Designing a nanobody against a RelE/ParE family toxin

A tryptophan on a strand near the N terminus marks the site examined here on a RelE/ParE family toxin, part of a type II toxin-antitoxin system from Pseudomonadota. Beside it lies a helical surface of mixed hydrophobic and charged residues. The binder is a 113-residue nanobody (VHH). All structures and outcomes are model predictions, untested by experiment.

Target sequence: MQKINWSLEALNDFEDYVDWYLKYADEVVALRFIQSIESALKYILLNQHASRMVSEIPELREYIVYDFPFLISYWIKNQDEIIITSFLHQKMKK

Starting nanobody: QVQLVESGGGLVQPGRSLRLSCAASGYILRLYTVAWYRQAPGKQRELVASIDTLGTTDYADSVKGRFTISRDNGKNTVYLQMNSLKPEDTAVYYCNVTLYNYWGQGTQVTVSS

Predicted structure:
Amino acid sequence: MQKINWSLEALNDFEDYVDWYLKYADEVVALRFIQSIESALKYILLNQHASRMVSEIPELREYIVYDFPFLISYWIKNQDEIIITSFLHQKMKK
Amino acid sequence: QVQLVESGGGLVQPGRSLRLSCAASGYILRLYTVAWYRQAPGKQRELVASIDTLGTTDYADSVKGRFTISRDNGKNTVYLQMNSLKPEDTAVYYCNVTLYNYWGQGTQVTVSS
């Protein structure tokens, strides 16, 4: 079965944004955010090569989250495993 | 620091029931899809049951009709009610928040005469 793993940095960033939405918005917005990321990860698992390439390395992809201003970068380690390498707010992209 | 703690395992006779609990600190469990997995000696870890943020549940075929996953949002806890236990249910049981690849120590369930 295909699995998604998070780098420590990406996981910490994601959790920080969950906390941010809980603090500065509410639980309804935080829930929508988490649901949007769950949906994005399902899409990534089903469509590993559909997202845009980040560089010359074809296994490195970037997914633009539909309902929230985030970018998910991931590495296709093998057909059964995806590594989330970064989780960035679009305004912090460089 | 976020922690998931499983409890409720033990040694029981076939046909009996156990209720496992998954409690969290640092997480609001109702915001996440939560799942129970189990791993028997010499076997791969397998999904047993899941409950999503809408309350929709899913079960492995081997436990359908016998196990029920539920959550108590007031206690920030997810439960696995295991009825009609069989020797083949013997395993270490783990809870997991589906978005994270984080595993606790698990709780041992042994079904034996």

Numbering is sequential along each chain and follows no antibody scheme. Initially, the binder's CDR1 lies against the helical surface, CDR2 reaches target L31 and Q35, and CDR3 spans helical residues and the strand carrying target W6. Each candidate is made from the best design so far, called the reference, and is compared with it. Mutations are carried forward only when the candidate improves on the reference.

Y32E, in CDR1, is a predicted loss for binding. The tyrosine rests against target I34, whereas the glutamate variant cannot be placed on the target with confidence. A charge is probably a poor substitute for an aromatic ring beside this hydrophobic residue.

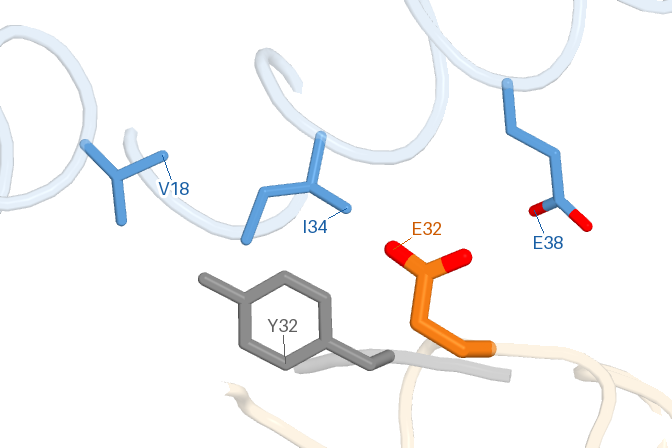
Y32E near target V18, I34 and E38, with the old side chain in gray, the new one in orange and target residues in blue. Here and below, any dashes link polar atoms that lie close in one sampled model; the text counts only contacts that most of the models share.

With L31M, the binder is expected to bind the target much as before. This CDR1 leucine contacts target L31 and I34, and methionine extends the contact to target L22 and A30, while binder Y100 leaves target E15. Either hydrophobic side chain seems to suit the patch.

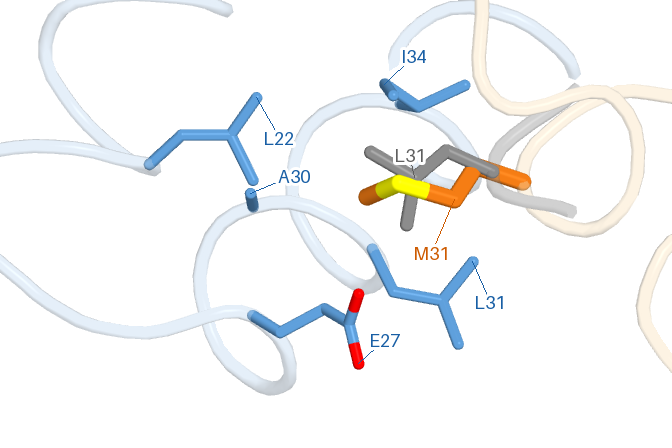
Binder L31M among target L22, E27, A30, L31 and I34.

The T53S/L99R candidate underperforms the reference in the model. Originally, binder T53 touches target L31 and hydrogen-bonds to Q35, while binder L99 lies against target F14, E38 and L41. The variant has no reliable placement. Arginine may be ill suited to the leucine's largely nonpolar surroundings, but its effect is not isolated.

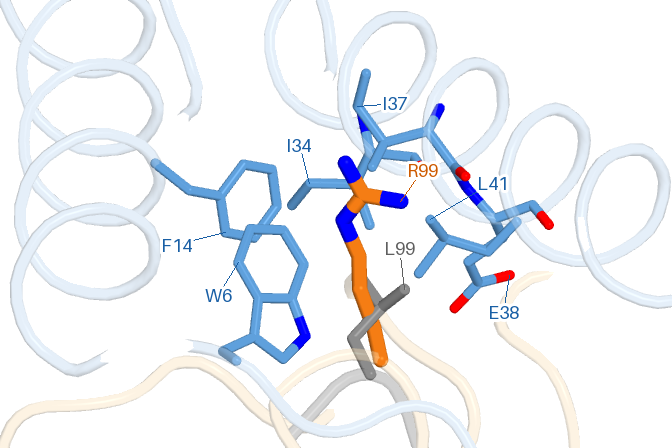
L99R laid onto the earlier design's pose, with target W6, F14, E38 and L41.

I28L/T33S, in CDR1, is predicted to be binding-neutral. Binder residue 28 shifts its contact from target L22 to E27. Serine at 33 preserves the backbone and side-chain hydrogen bonds to target E38, suggesting that threonine's hydroxyl matters more than its methyl group.

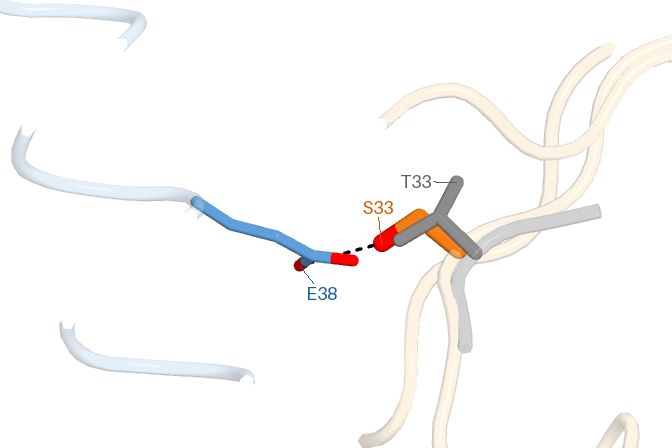
T33S beside target E38.

With Y100P, in CDR3, modelled binding stays about the same. The tyrosine touches target L11, F14 and E15, and the proline touches W6 and L11. Binder L99 loses its backbone hydrogen bond to target W6, but binder Y102 gains a bond to target E15, which may compensate.

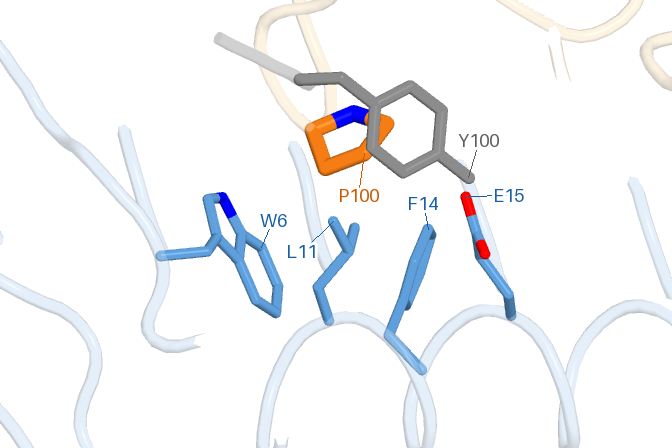
Y100P with target W6, L11, F14 and E15.

The L54D/Y100F candidate is computed to perform like the reference. In CDR2, L54 only grazes target Q35, and aspartate finds no lasting partner. Phenylalanine at 100 keeps target F14 and exchanges L11 and E15 for W6, I37, E38 and L41, yet the pair brings no clear advantage.

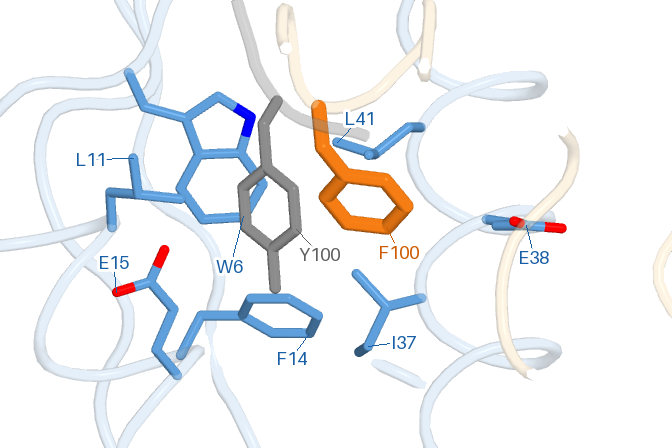
Y100F among target W6, L11, F14, E15, I37, E38 and L41.

Y27H is neutral for predicted binding. This CDR1 position gives up its hydrogen bond to target E15, and histidine makes no persistent contact. Binder Y102 bonds to the same glutamate instead, possibly covering the loss.

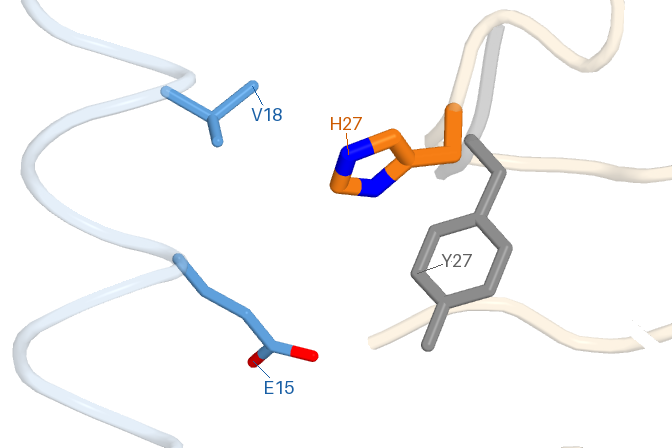
Y27H near target E15 and V18.

With L54D/L99F, the model suggests that the binder may well bind more avidly. Phenylalanine retains the backbone hydrogen bond to target W6 and the packing against E38 and L41, while trading F14 for K42. Binder Y32 now reaches target F14, and binder D52 forms a salt bridge with target K42. Since residue 54 remains marginal, the larger ring is the likelier cause, though it is not tested alone. Both mutations enter the reference.

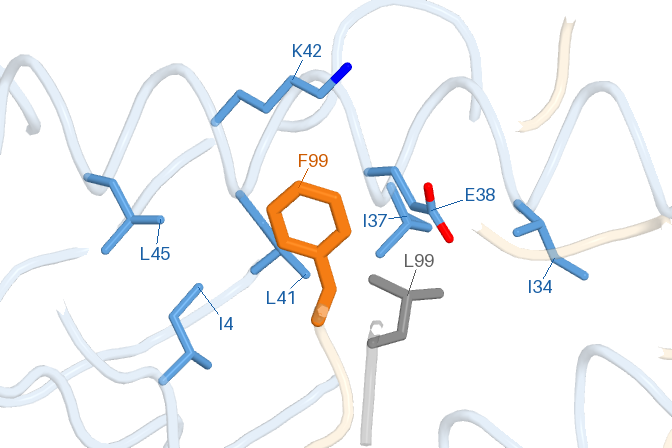
L99F with target I4, E38, L41, K42 and L45.

Carrying Y102R, the binder matches the new reference in the prediction. The CDR3 tyrosine touches target L11 and hydrogen-bonds to E15. Arginine replaces these contacts with a salt bridge to E15, while the bridge from binder D52 to target K42 disappears, in what seems an even exchange.

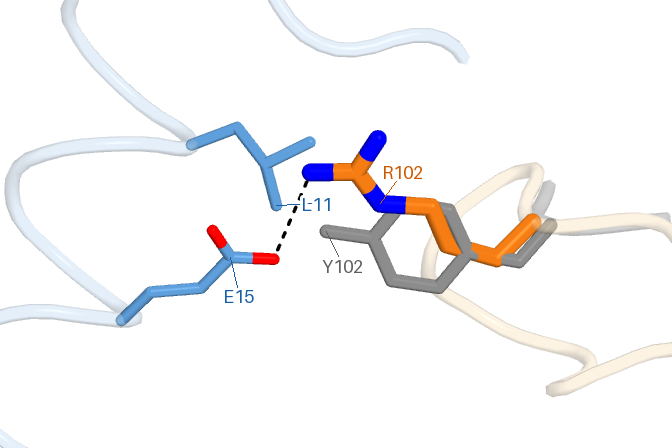
Y102R beside target L11 and E15.

T33E is a computed loss for binding. Threonine's hydrogen bonds to target E38 give way to a carboxylate close to that acidic side chain, and binder D52 also ends up near it. Repulsion and lost hydrogen bonding probably outweigh the new salt bridge from binder E33 to target K42.

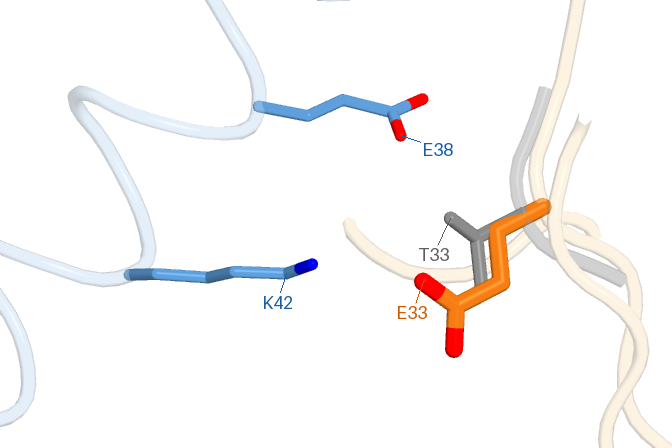
T33E with target E38 and K42.

With Y102S, the binder is expected to hold the target about as before. Serine loses the contacts with target L11 and E15, but binder Y100 takes up a hydrogen bond to E15 and binder F99 reaches target I4. Although other contacts lapse too, CDR3 appears able to absorb the change.

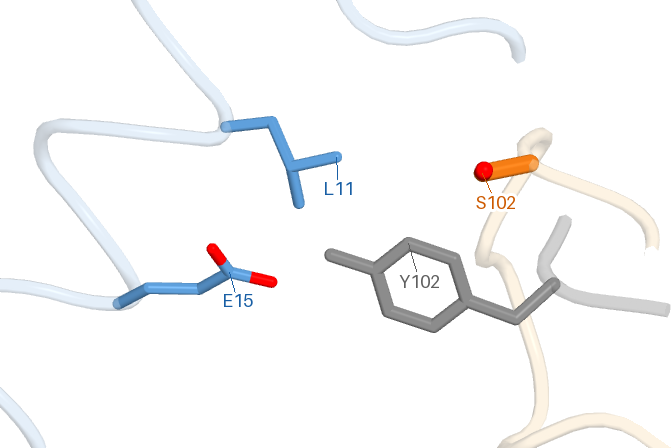
Y102S beside target L11 and E15.

D52S/T53S, in CDR2, outperforms the reference in the model and is carried forward. Serine at 52 gives up the salt bridge to target K42, and serine at 53 keeps the hydrogen bond to target Q35 without packing against it. In CDR3, F99 gains contact with target I4, and N101 moves its hydrogen bond from target N5 to the backbone of W6. Smaller CDR2 residues may let the binder settle against the strand, but neither mutation can be credited separately.

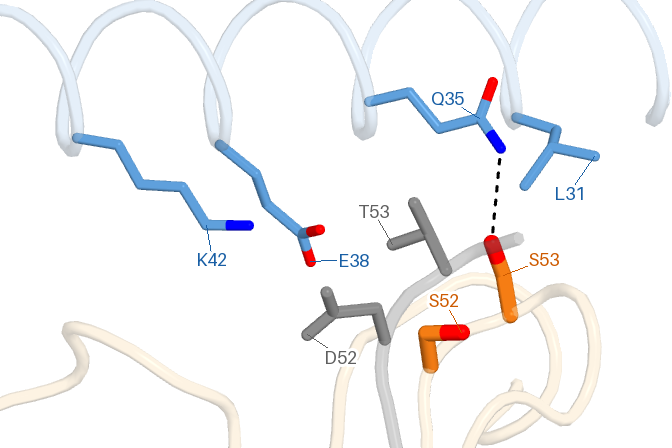
D52S/T53S near target L31, Q35, E38 and K42.

Y27D/T33H is a large predicted loss for binding. Aspartate at 27 loses the hydrogen bond to target E15, and histidine at 33 keeps only the backbone bond to target E38. An acid near E15 and a bulky ring in place of the small hydroxyl are both plausible causes.

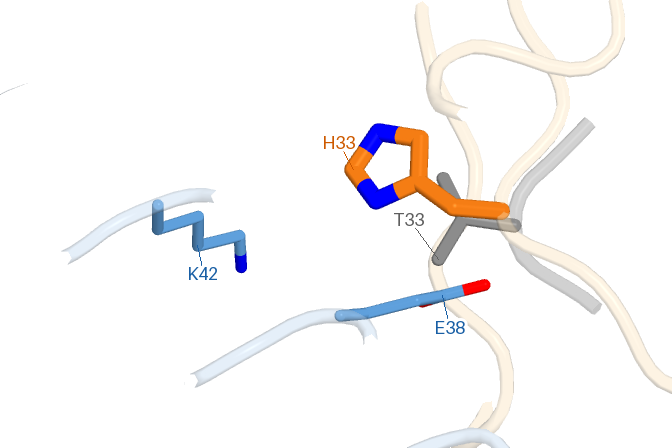
T33H with target E38 and K42.

With Y100F, now made alone, the binder is predicted to bind more avidly, and the mutation is kept. The tyrosine in this reference rests only on target L11, whereas phenylalanine lies among W6, F14, I37, E38 and L41. The same contacts brought no gain in the earlier L54D/Y100F candidate, so the effect seems to depend on the rest of the binder.

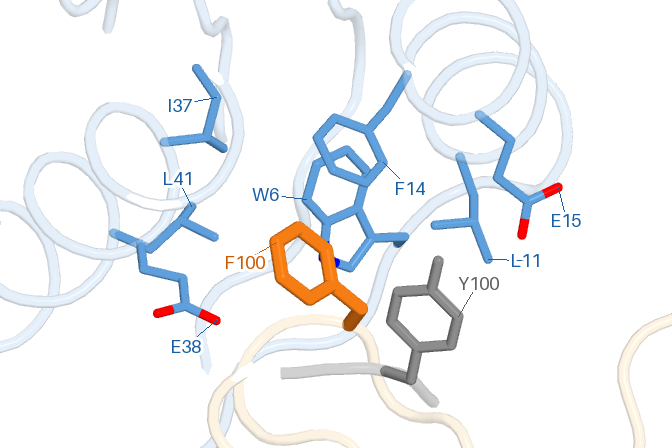
Y100F in the later reference, with target W6, L11, F14, I37, E38 and L41.

F100T in turn outperforms the reference in the prediction and replaces it. Threonine abandons the ring's packing and merely brushes target W6, so its own contacts do not explain the gain. Elsewhere, binder F99 regains target I4, binder N101 again bonds to the backbone of target W6, and binder Y27 leans against target E15. The benefit may therefore come through these other residues.

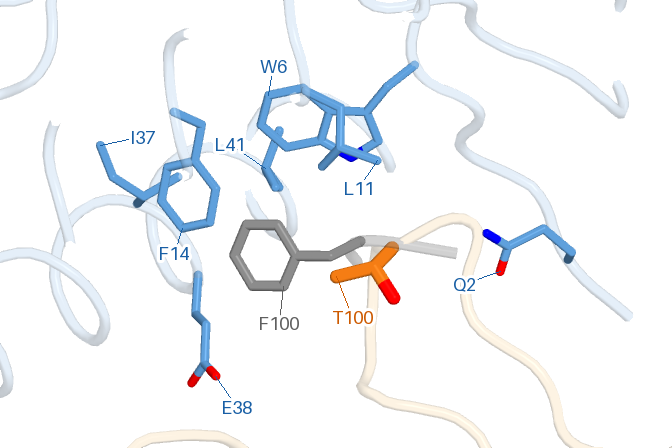
F100T among target W6, F14, I37, E38 and L41.

Y32N is a large loss for computed binding. The tyrosine by now covers target F14 and I34, and with asparagine the model finds no dependable binding arrangement. As with glutamate, a smaller polar side chain apparently cannot replace the ring on this hydrophobic surface.

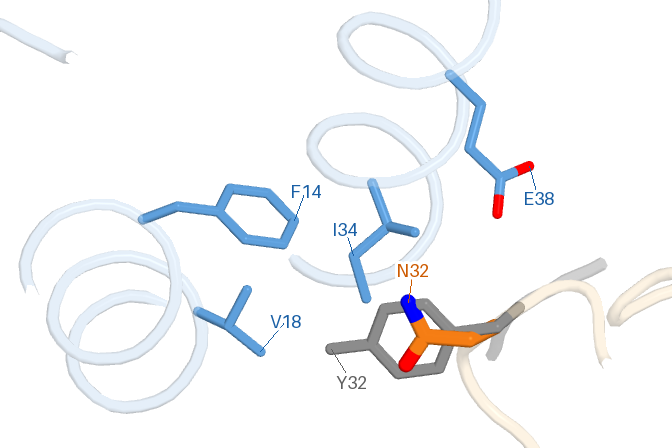
Y32N near target F14, V18, I34 and E38.

With R30Y/S53L, the binder is expected to bind far less avidly. In CDR1, the salt bridge from R30 to target E27 becomes a hydrogen bond and packing from an uncharged tyrosine. Leucine at 53 touches target Q35 but cannot hydrogen-bond through its side chain. Either change in polar pairing could be responsible.

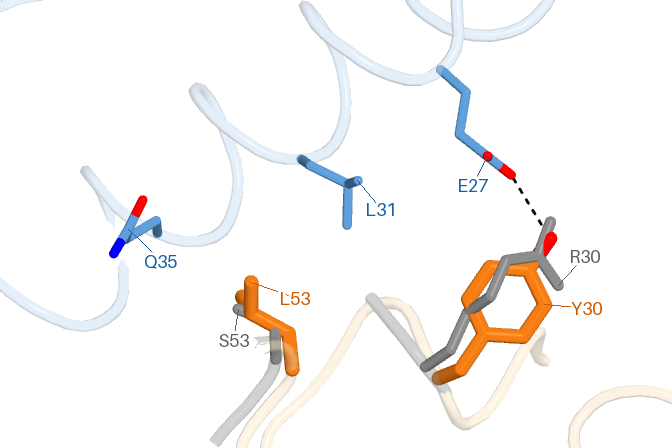
R30Y/S53L with target E27, L31 and Q35.

The N101T candidate underperforms the reference in the model. This CDR3 asparagine bonds to the backbone of target W6 and touches L11, while threonine only rests against target N5. The shorter, branched side chain probably cannot reach the strand backbone as the amide does.

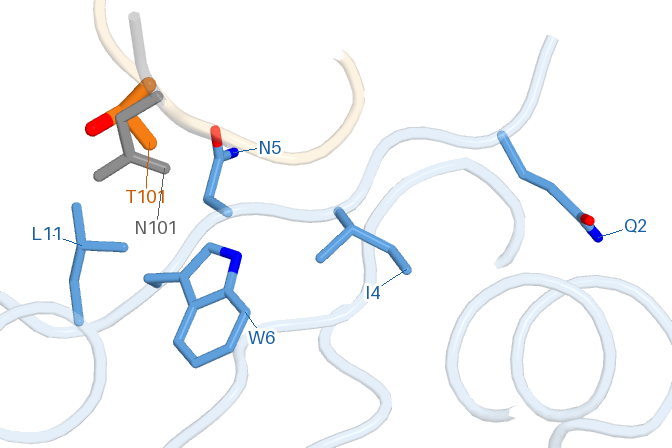
N101T beside target I4, N5, W6 and L11.

Y27R/Y32M is a large predicted loss for binding. Arginine leaves target E15 for a salt bridge with D19, and methionine keeps target F14 and I34 while adding E38. Binder S53, F99 and N101 lose their respective contacts with target Q35, I4 and L11, suggesting a wider disturbance. The result fits a preference for tyrosine at 32, although arginine may contribute.

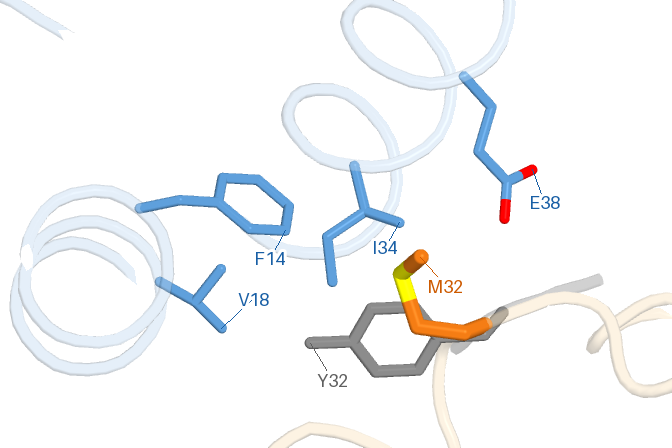
Y32M near target F14, V18, I34 and E38.

The best design overall is the F100T candidate, which differs from the start by D52S/T53S/L54D/L99F/Y100T. It is predicted to be far better than the starting nanobody, with moderate confidence in its modelled interface.

Final nanobody: QVQLVESGGGLVQPGRSLRLSCAASGYILRLYTVAWYRQAPGKQRELVASISSDGTTDYADSVKGRFTISRDNGKNTVYLQMNSLKPEDTAVYYCNVTFTNYWGQGTQVTVSS

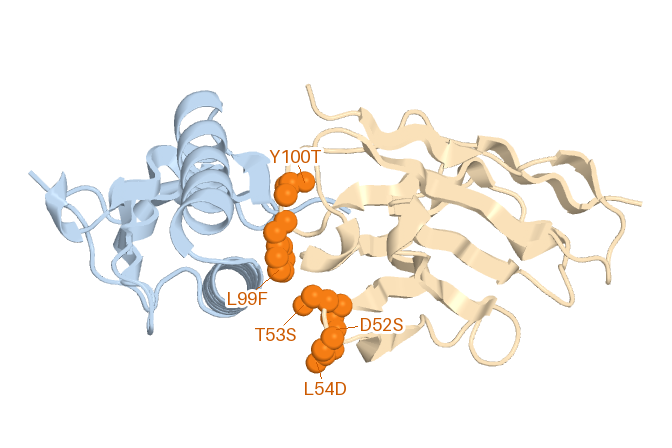
The whole final complex, with the target in pale blue, the binder in pale orange and side chains that differ from the start as orange spheres.

Against this target, the predictions favor an interface carried mainly by CDR1 and CDR3. In CDR1, they favor leucine or methionine at 31, tyrosine at 32 over target F14 and I34, and a small hydroxyl side chain at 33 for target E38. Binder R30 and Y27 pair with target E27 and E15, although the arginine is never changed alone and histidine is tolerated at 27. In CDR3, the preferred combination is phenylalanine at 99 against target I4, L41 and L45, threonine at 100, and asparagine at 101 bonding to the backbone of target W6, while position 102 is permissive. In CDR2, serines at 52 and 53 are favored together, with the hydrogen bond to target Q35 preserved. The predictions argue against small polar or acidic residues at 32 and an acid at 33 and, less certainly because the mutations come in pairs, against charge at 27 or 99 and bulk at 33 or 53.